# Fitting a minibinder to peptidyl-prolyl cis-trans isomerase H

The target is peptidyl-prolyl cis-trans isomerase H, a member of the cyclophilin family.

Target sequence: MAVANSSPVNPVVFFDVSIGGQEVGRMKIELFADVVPKTAENFRQFCTGEFRKDGVPIGYKGSTFHRVIKDFMIQGGDFVNGDGTGVASIYRGPFADENFKLRHSAPGLLSMANSGPSTNGCQFFITCSKCDWLDGKHVVFGKIIDGLLVMRKIENVPTGPNNKPKLPVVISQCGEM

The binder is a 66-residue miniprotein with three helices.

Starting sequence: MSEIEKLAERMVKLSEKYIPDMMEYYLLKASLQEYREGKLTEEELEKFYKILVKILEKDIEDAKNQ

The site on the target combines several kinds of chemistry. Its strands carry the nonpolar I69, F72, M73 and F125 along with the charged R67 and polar Q75. A helical segment supplies D132, W133 and L134, and loops contribute A113 through G116, K137 and H138. The stretch from G160 to N163 completes the surface.

Every statement about binding here rests on a computed assessment of the interface, and the structures too are predicted rather than measured. Each mutant is built from, and compared with, the best design so far, called the template. The starting sequence is the first template.

## 1. D62→P

The replacement puts proline in place of an aspartate in binder helix 3. The template has no reliably modelled position on the target, so the partners of D62 are unknown.

The predicted effect is neutral, and the template stays. The mutant cannot be placed with confidence either. Proline usually disrupts a helix, but this close to the end of the chain it may have little to disturb.

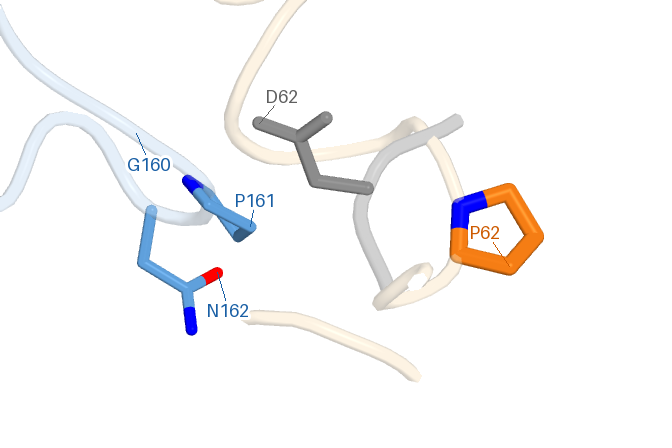
Binder replacement D62→P near target G160, P161 and N162, with the old side chain in gray, the new one in orange and target residues in blue. The close-ups each come from a single predicted structure, whose polar contacts are dashed; the discussion ignores those that don't recur across predictions.

## 2. E34→Y

A glutamate in binder helix 2, with no contacts that can be assigned, becomes a large, uncharged tyrosine.

Here the predicted effect is negative, so E34 is kept. The binder's placement remains uncertain, and no contact explains the loss. Either the missing charge or the added bulk could be responsible.

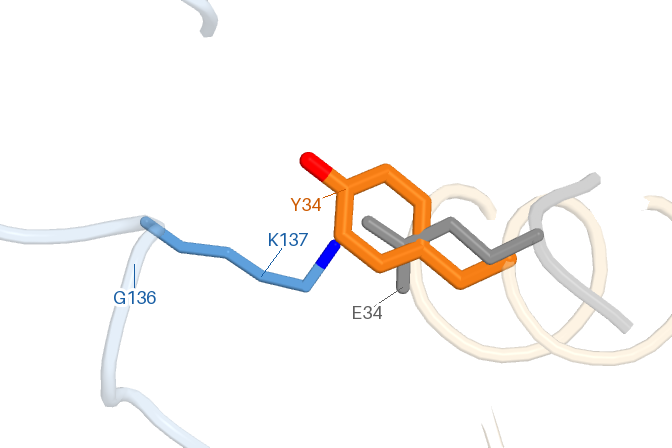
Binder replacement E34→Y beside target G136 and K137.

## 3. E34→D

The same binder glutamate, its partners still unknown, is shortened by one carbon to aspartate.

The prediction is essentially unchanged, and the template is retained. There is still no dependable model of the complex. Taken with the tyrosine mutant, however, the result suggests that an acidic group suits this position better than an aromatic ring.

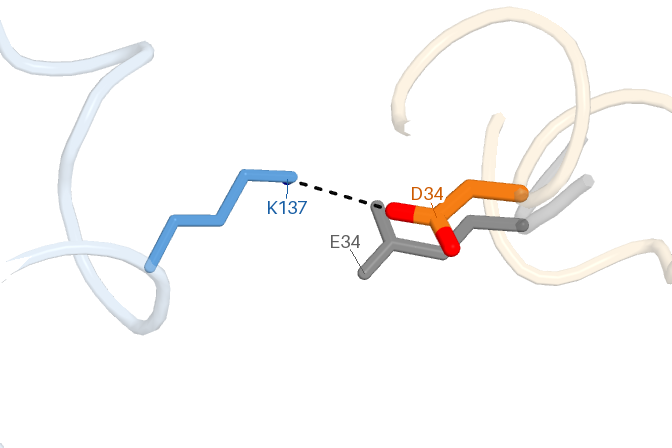
Binder replacement E34→D beside target K137.

## 4. M23→F

In binder helix 2, a flexible methionine gives way to a rigid phenylalanine. What M23 touches cannot be read from this template.

The replacement is neutral in the prediction and is not carried forward. Exchanging one nonpolar side chain for another leaves the docking unresolved, so the result says little about how well the ring fits.

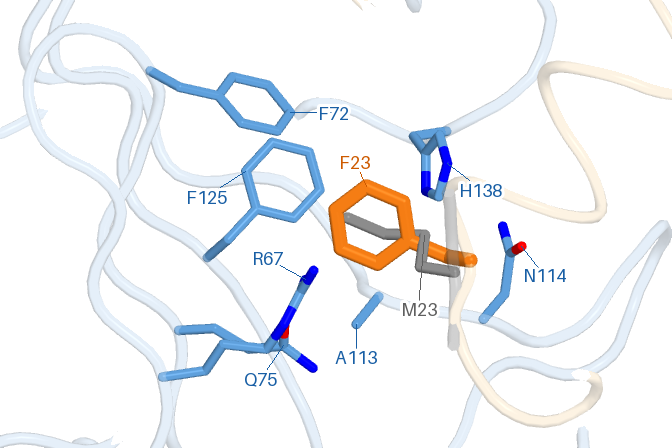
Binder replacement M23→F among target R67, F72, Q75, A113, F125 and H138.

## 5. E24→R, E34→V and D62→N

Three acidic binder residues change together: E24 and E34 in helix 2 become arginine and valine, and D62 in helix 3 becomes asparagine. None has a known partner in the template.

Their combined predicted effect is negative, and all three are dropped. The mutant has no trustworthy placement to interpret. Its net charge shifts considerably and valine is a poor helix former, but the loss cannot be traced to any one replacement.

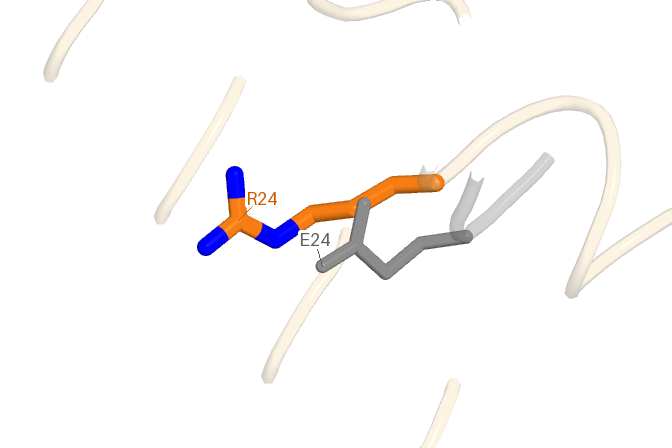
Binder replacement E24→R, with the old binder laid onto the new pose and no target residue near enough to draw.

## 6. K47→H and F48→H

Neighbouring lysine and phenylalanine residues in binder helix 3 both become histidine. Their contacts in the template are likewise undetermined.

The predicted effect is positive, and this mutant becomes the template. The binder now takes a defined position, in which H47 hydrogen-bonds to target D132 and H48 rests against target W133. Histidine offers both hydrogen-bonding nitrogens and a flat ring, which plausibly suits an acid next to a tryptophan. The gain belongs to the pair, since neither replacement is made alone.

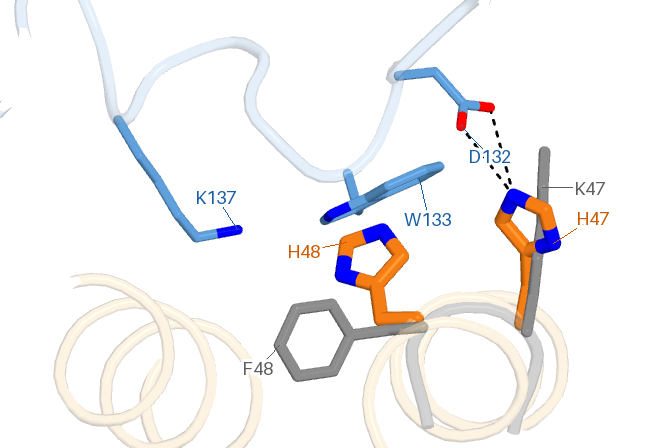
Binder replacements K47→H and F48→H with target D132, W133 and K137.

## 7. L52→V

Binder L52, in helix 3, lies against target W133. Valine keeps the position nonpolar with a shorter side chain.

Little changes in the prediction, and L52 stays. The valine only grazes W133, which suggests that close packing from this position is not critical in this template.

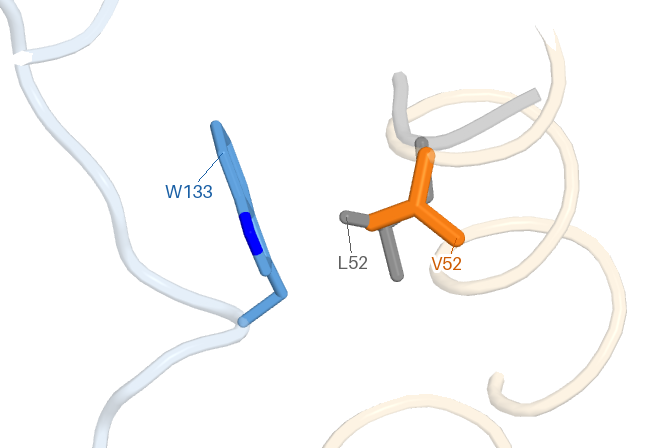
Binder replacement L52→V next to target W133.

## 8. I51→H

Binder I51, also in helix 3, contacts the same target tryptophan. Its branched hydrocarbon side chain is exchanged for a polar ring.

The predicted effect is strongly positive, and H51 enters the template. The histidine still leans on W133, while new contacts appear elsewhere: binder M22 meets target R67, and binder K58 hydrogen-bonds to the backbone of target G160. A more polar residue here may let the whole binder settle differently on the site.

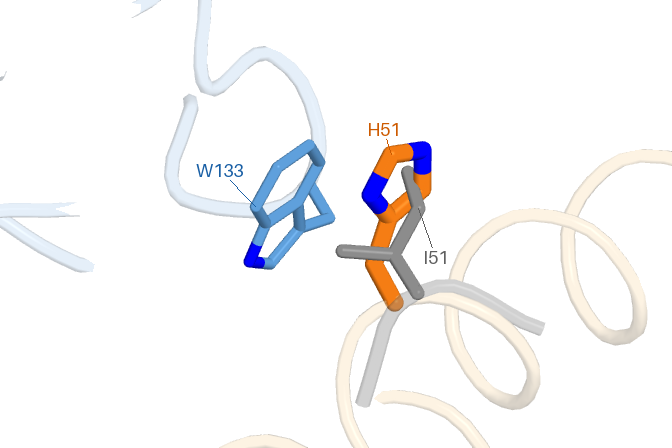
Binder replacement I51→H next to target W133.

## 9. M22→W, H51→I and D62→E

In the template, binder loop residue M22 touches target R67, and H51 touches target W133. Binder D62 sits against target P161 and hydrogen-bonds to the backbone of N162. The three become tryptophan, isoleucine and glutamate.

Together they have a strongly negative predicted effect, and the template stands. W22 reaches target R67 and N162, and I51 still meets W133, but E62 only brushes G160 through N162. Binder K58 loses its hydrogen bond to target G160, and binder D59 loses its salt bridge with target R67. Undoing I51→H probably contributes, given that replacement's effect on its own. The shares of the other two are unknown.

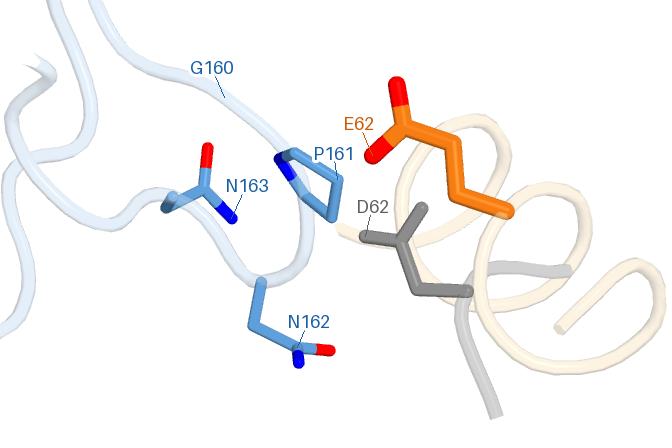
Binder replacement D62→E beside target G160, P161, N162 and N163.

## 10. Y26→F

Binder Y26, in helix 2, lies against G116 and P117 of the target. Phenylalanine is the same side chain without the hydroxyl.

The predicted effect is negative by a large margin, so Y26 remains. The mutant no longer docks in a dependable way. Although the tyrosine shows no hydrogen bond to the target, the result suggests that a polar group matters beside this loop.

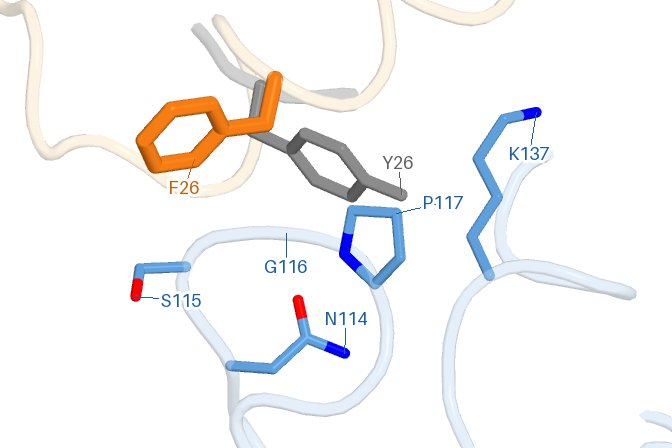
Binder replacement Y26→F, with the mutant laid onto the template's pose, near target N114 through P117 and K137.

## 11. H51→F

The binder histidine that rests on target W133 is replaced by phenylalanine, a larger, nonpolar ring.

A strongly negative predicted effect leaves the template as it is. F51 also contacts W133, but binder E24 loses its packing against target F72. Isoleucine and phenylalanine both touch the tryptophan and both fare much worse than histidine, so polarity seems to count for more here than aromatic character.

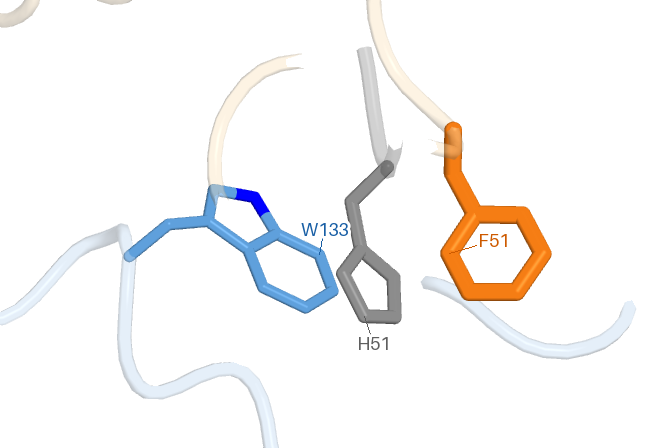
Binder replacement H51→F next to target W133.

## 12. L27→V

Binder L27, in helix 2, touches target L134 and K137. The replacement shortens it to valine.

This time the predicted effect is positive, and V27 is carried forward. The valine keeps both contacts and adds one with target W133. Because a smaller residue gains a partner, a likely explanation is that it lets the helix sit closer to the target.

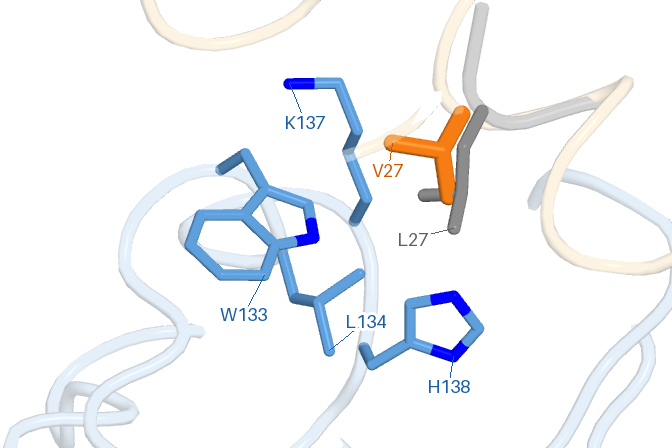
Binder replacement L27→V among target W133, L134, K137 and H138.

## 13. H47→E

Binder H47, in helix 3, hydrogen-bonds to target D132. The mutant has glutamate in its place.

The effect on predicted binding is negative, and H47 is kept. The hydrogen bond is gone, and the new carboxylate sits close to that of D132. Repulsion between the like charges probably adds to the cost.

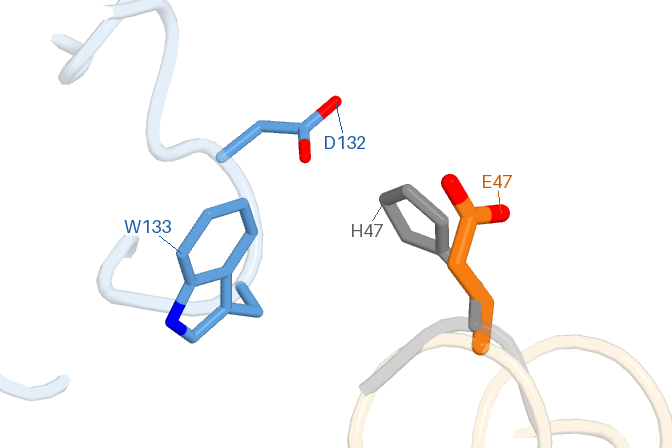
Binder replacement H47→E beside target D132 and W133.

## 14. M23→Q

Binder M23 now nestles against target A113, F125 and H138. Glutamine is similar in length but ends in a polar amide.

The predicted effect is neutral, and the template keeps methionine. Q23 still contacts A113 and H138, loses F125, and forms hydrogen bonds to target Q75 and the backbone of N114. These bonds may roughly repay the lost packing and the cost of taking an amide out of water.

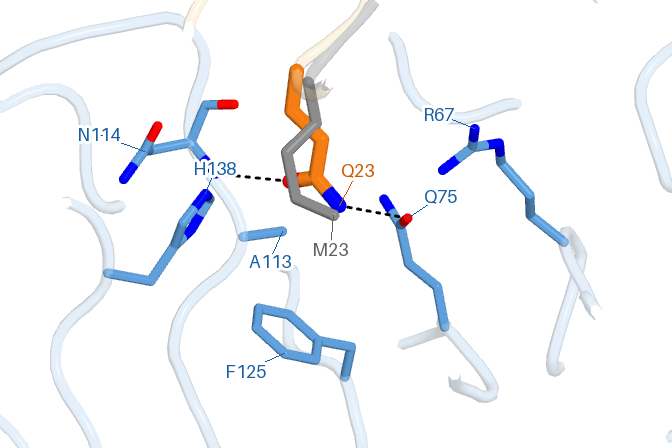
Binder replacement M23→Q among target R67, Q75, A113, N114, F125 and H138.

## 15. L14→I, Y26→H and H51→Q

Each binder helix receives one replacement. L14, in helix 1, has no consistent contact with the target. Y26 lies against target G116 and P117, and H51 against target W133.

The predicted effect of the set is positive, and all three enter the template. I14 makes no lasting target contact, and Q51 keeps the packing on W133. H26 touches target S115 and G116 and hydrogen-bonds to the S115 backbone. The result fits the apparent preference for polar groups at positions 26 and 51, though no single replacement can be given the credit.

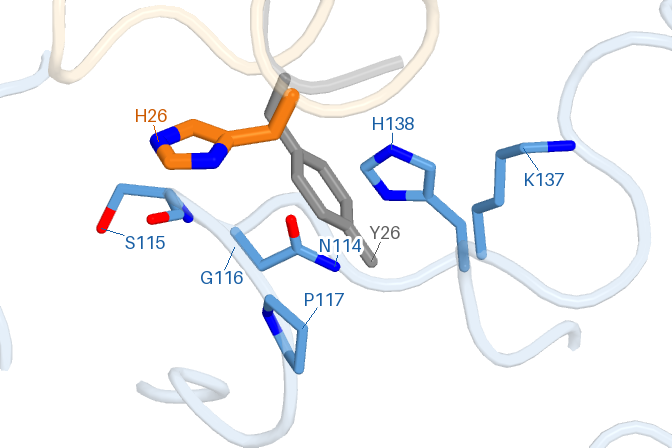
Binder replacement Y26→H near target N114 through P117, K137 and H138.

## The resulting design

Mutant 15 is the best design overall. Its predicted binding is far better than that of the start, and its interface is modelled with confidence. It carries L14→I, Y26→H, L27→V, K47→H, F48→H and I51→Q.

Final sequence: MSEIEKLAERMVKISEKYIPDMMEYHVLKASLQEYREGKLTEEELEHHYKQLVKILEKDIEDAKNQ

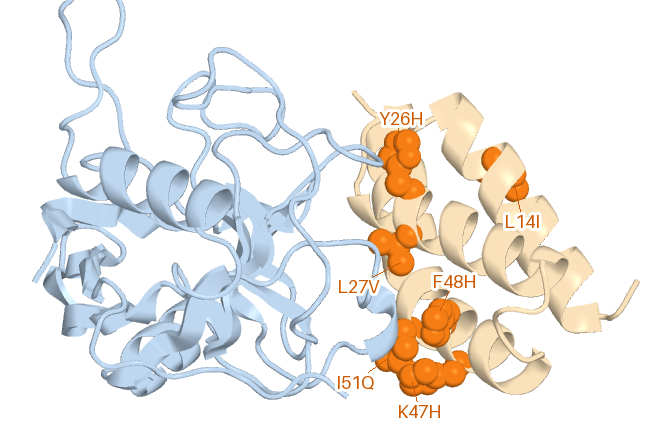
The whole final complex, with the target in pale blue, the binder in pale orange and the side chains that differ from the start as orange spheres.

## What this target wants from a binder

The predictions favor an interface carried by binder helices 2 and 3, with V27, H48, Q51 and L52 gathered around target W133. Position 51 does best with a polar side chain that can also pack: histidine, or glutamine in the final combination. Position 27 favors valine over leucine, while 52 accepts either. Position 47 suits a hydrogen-bonding partner for target D132.

Along helix 2, position 26 appears to need a ring with a polar group beside the target's S115 and G116. Position 23 can meet target A113 and H138 with either methionine or glutamine.

Complementary charges support the modelled interface. Binder E24 and D59 form salt bridges with target R67, and binder E34 forms one with target K137, which also hydrogen-bonds to binder S31. Toward the binder's C-terminus, I55 covers target I69 and F72, while K58, D62 and Q66 hydrogen-bond to the target's G160 to N163 stretch. Most of these contacts are not tested individually.

The predictions argue against an acid at binder position 47, isoleucine or phenylalanine at 51, phenylalanine at 26 and tyrosine at 34, and against the combined loss of the acids at 24, 34 and 62. Overall, they favor side chains that combine packing with well-placed polar groups over a simple increase in hydrophobic surface.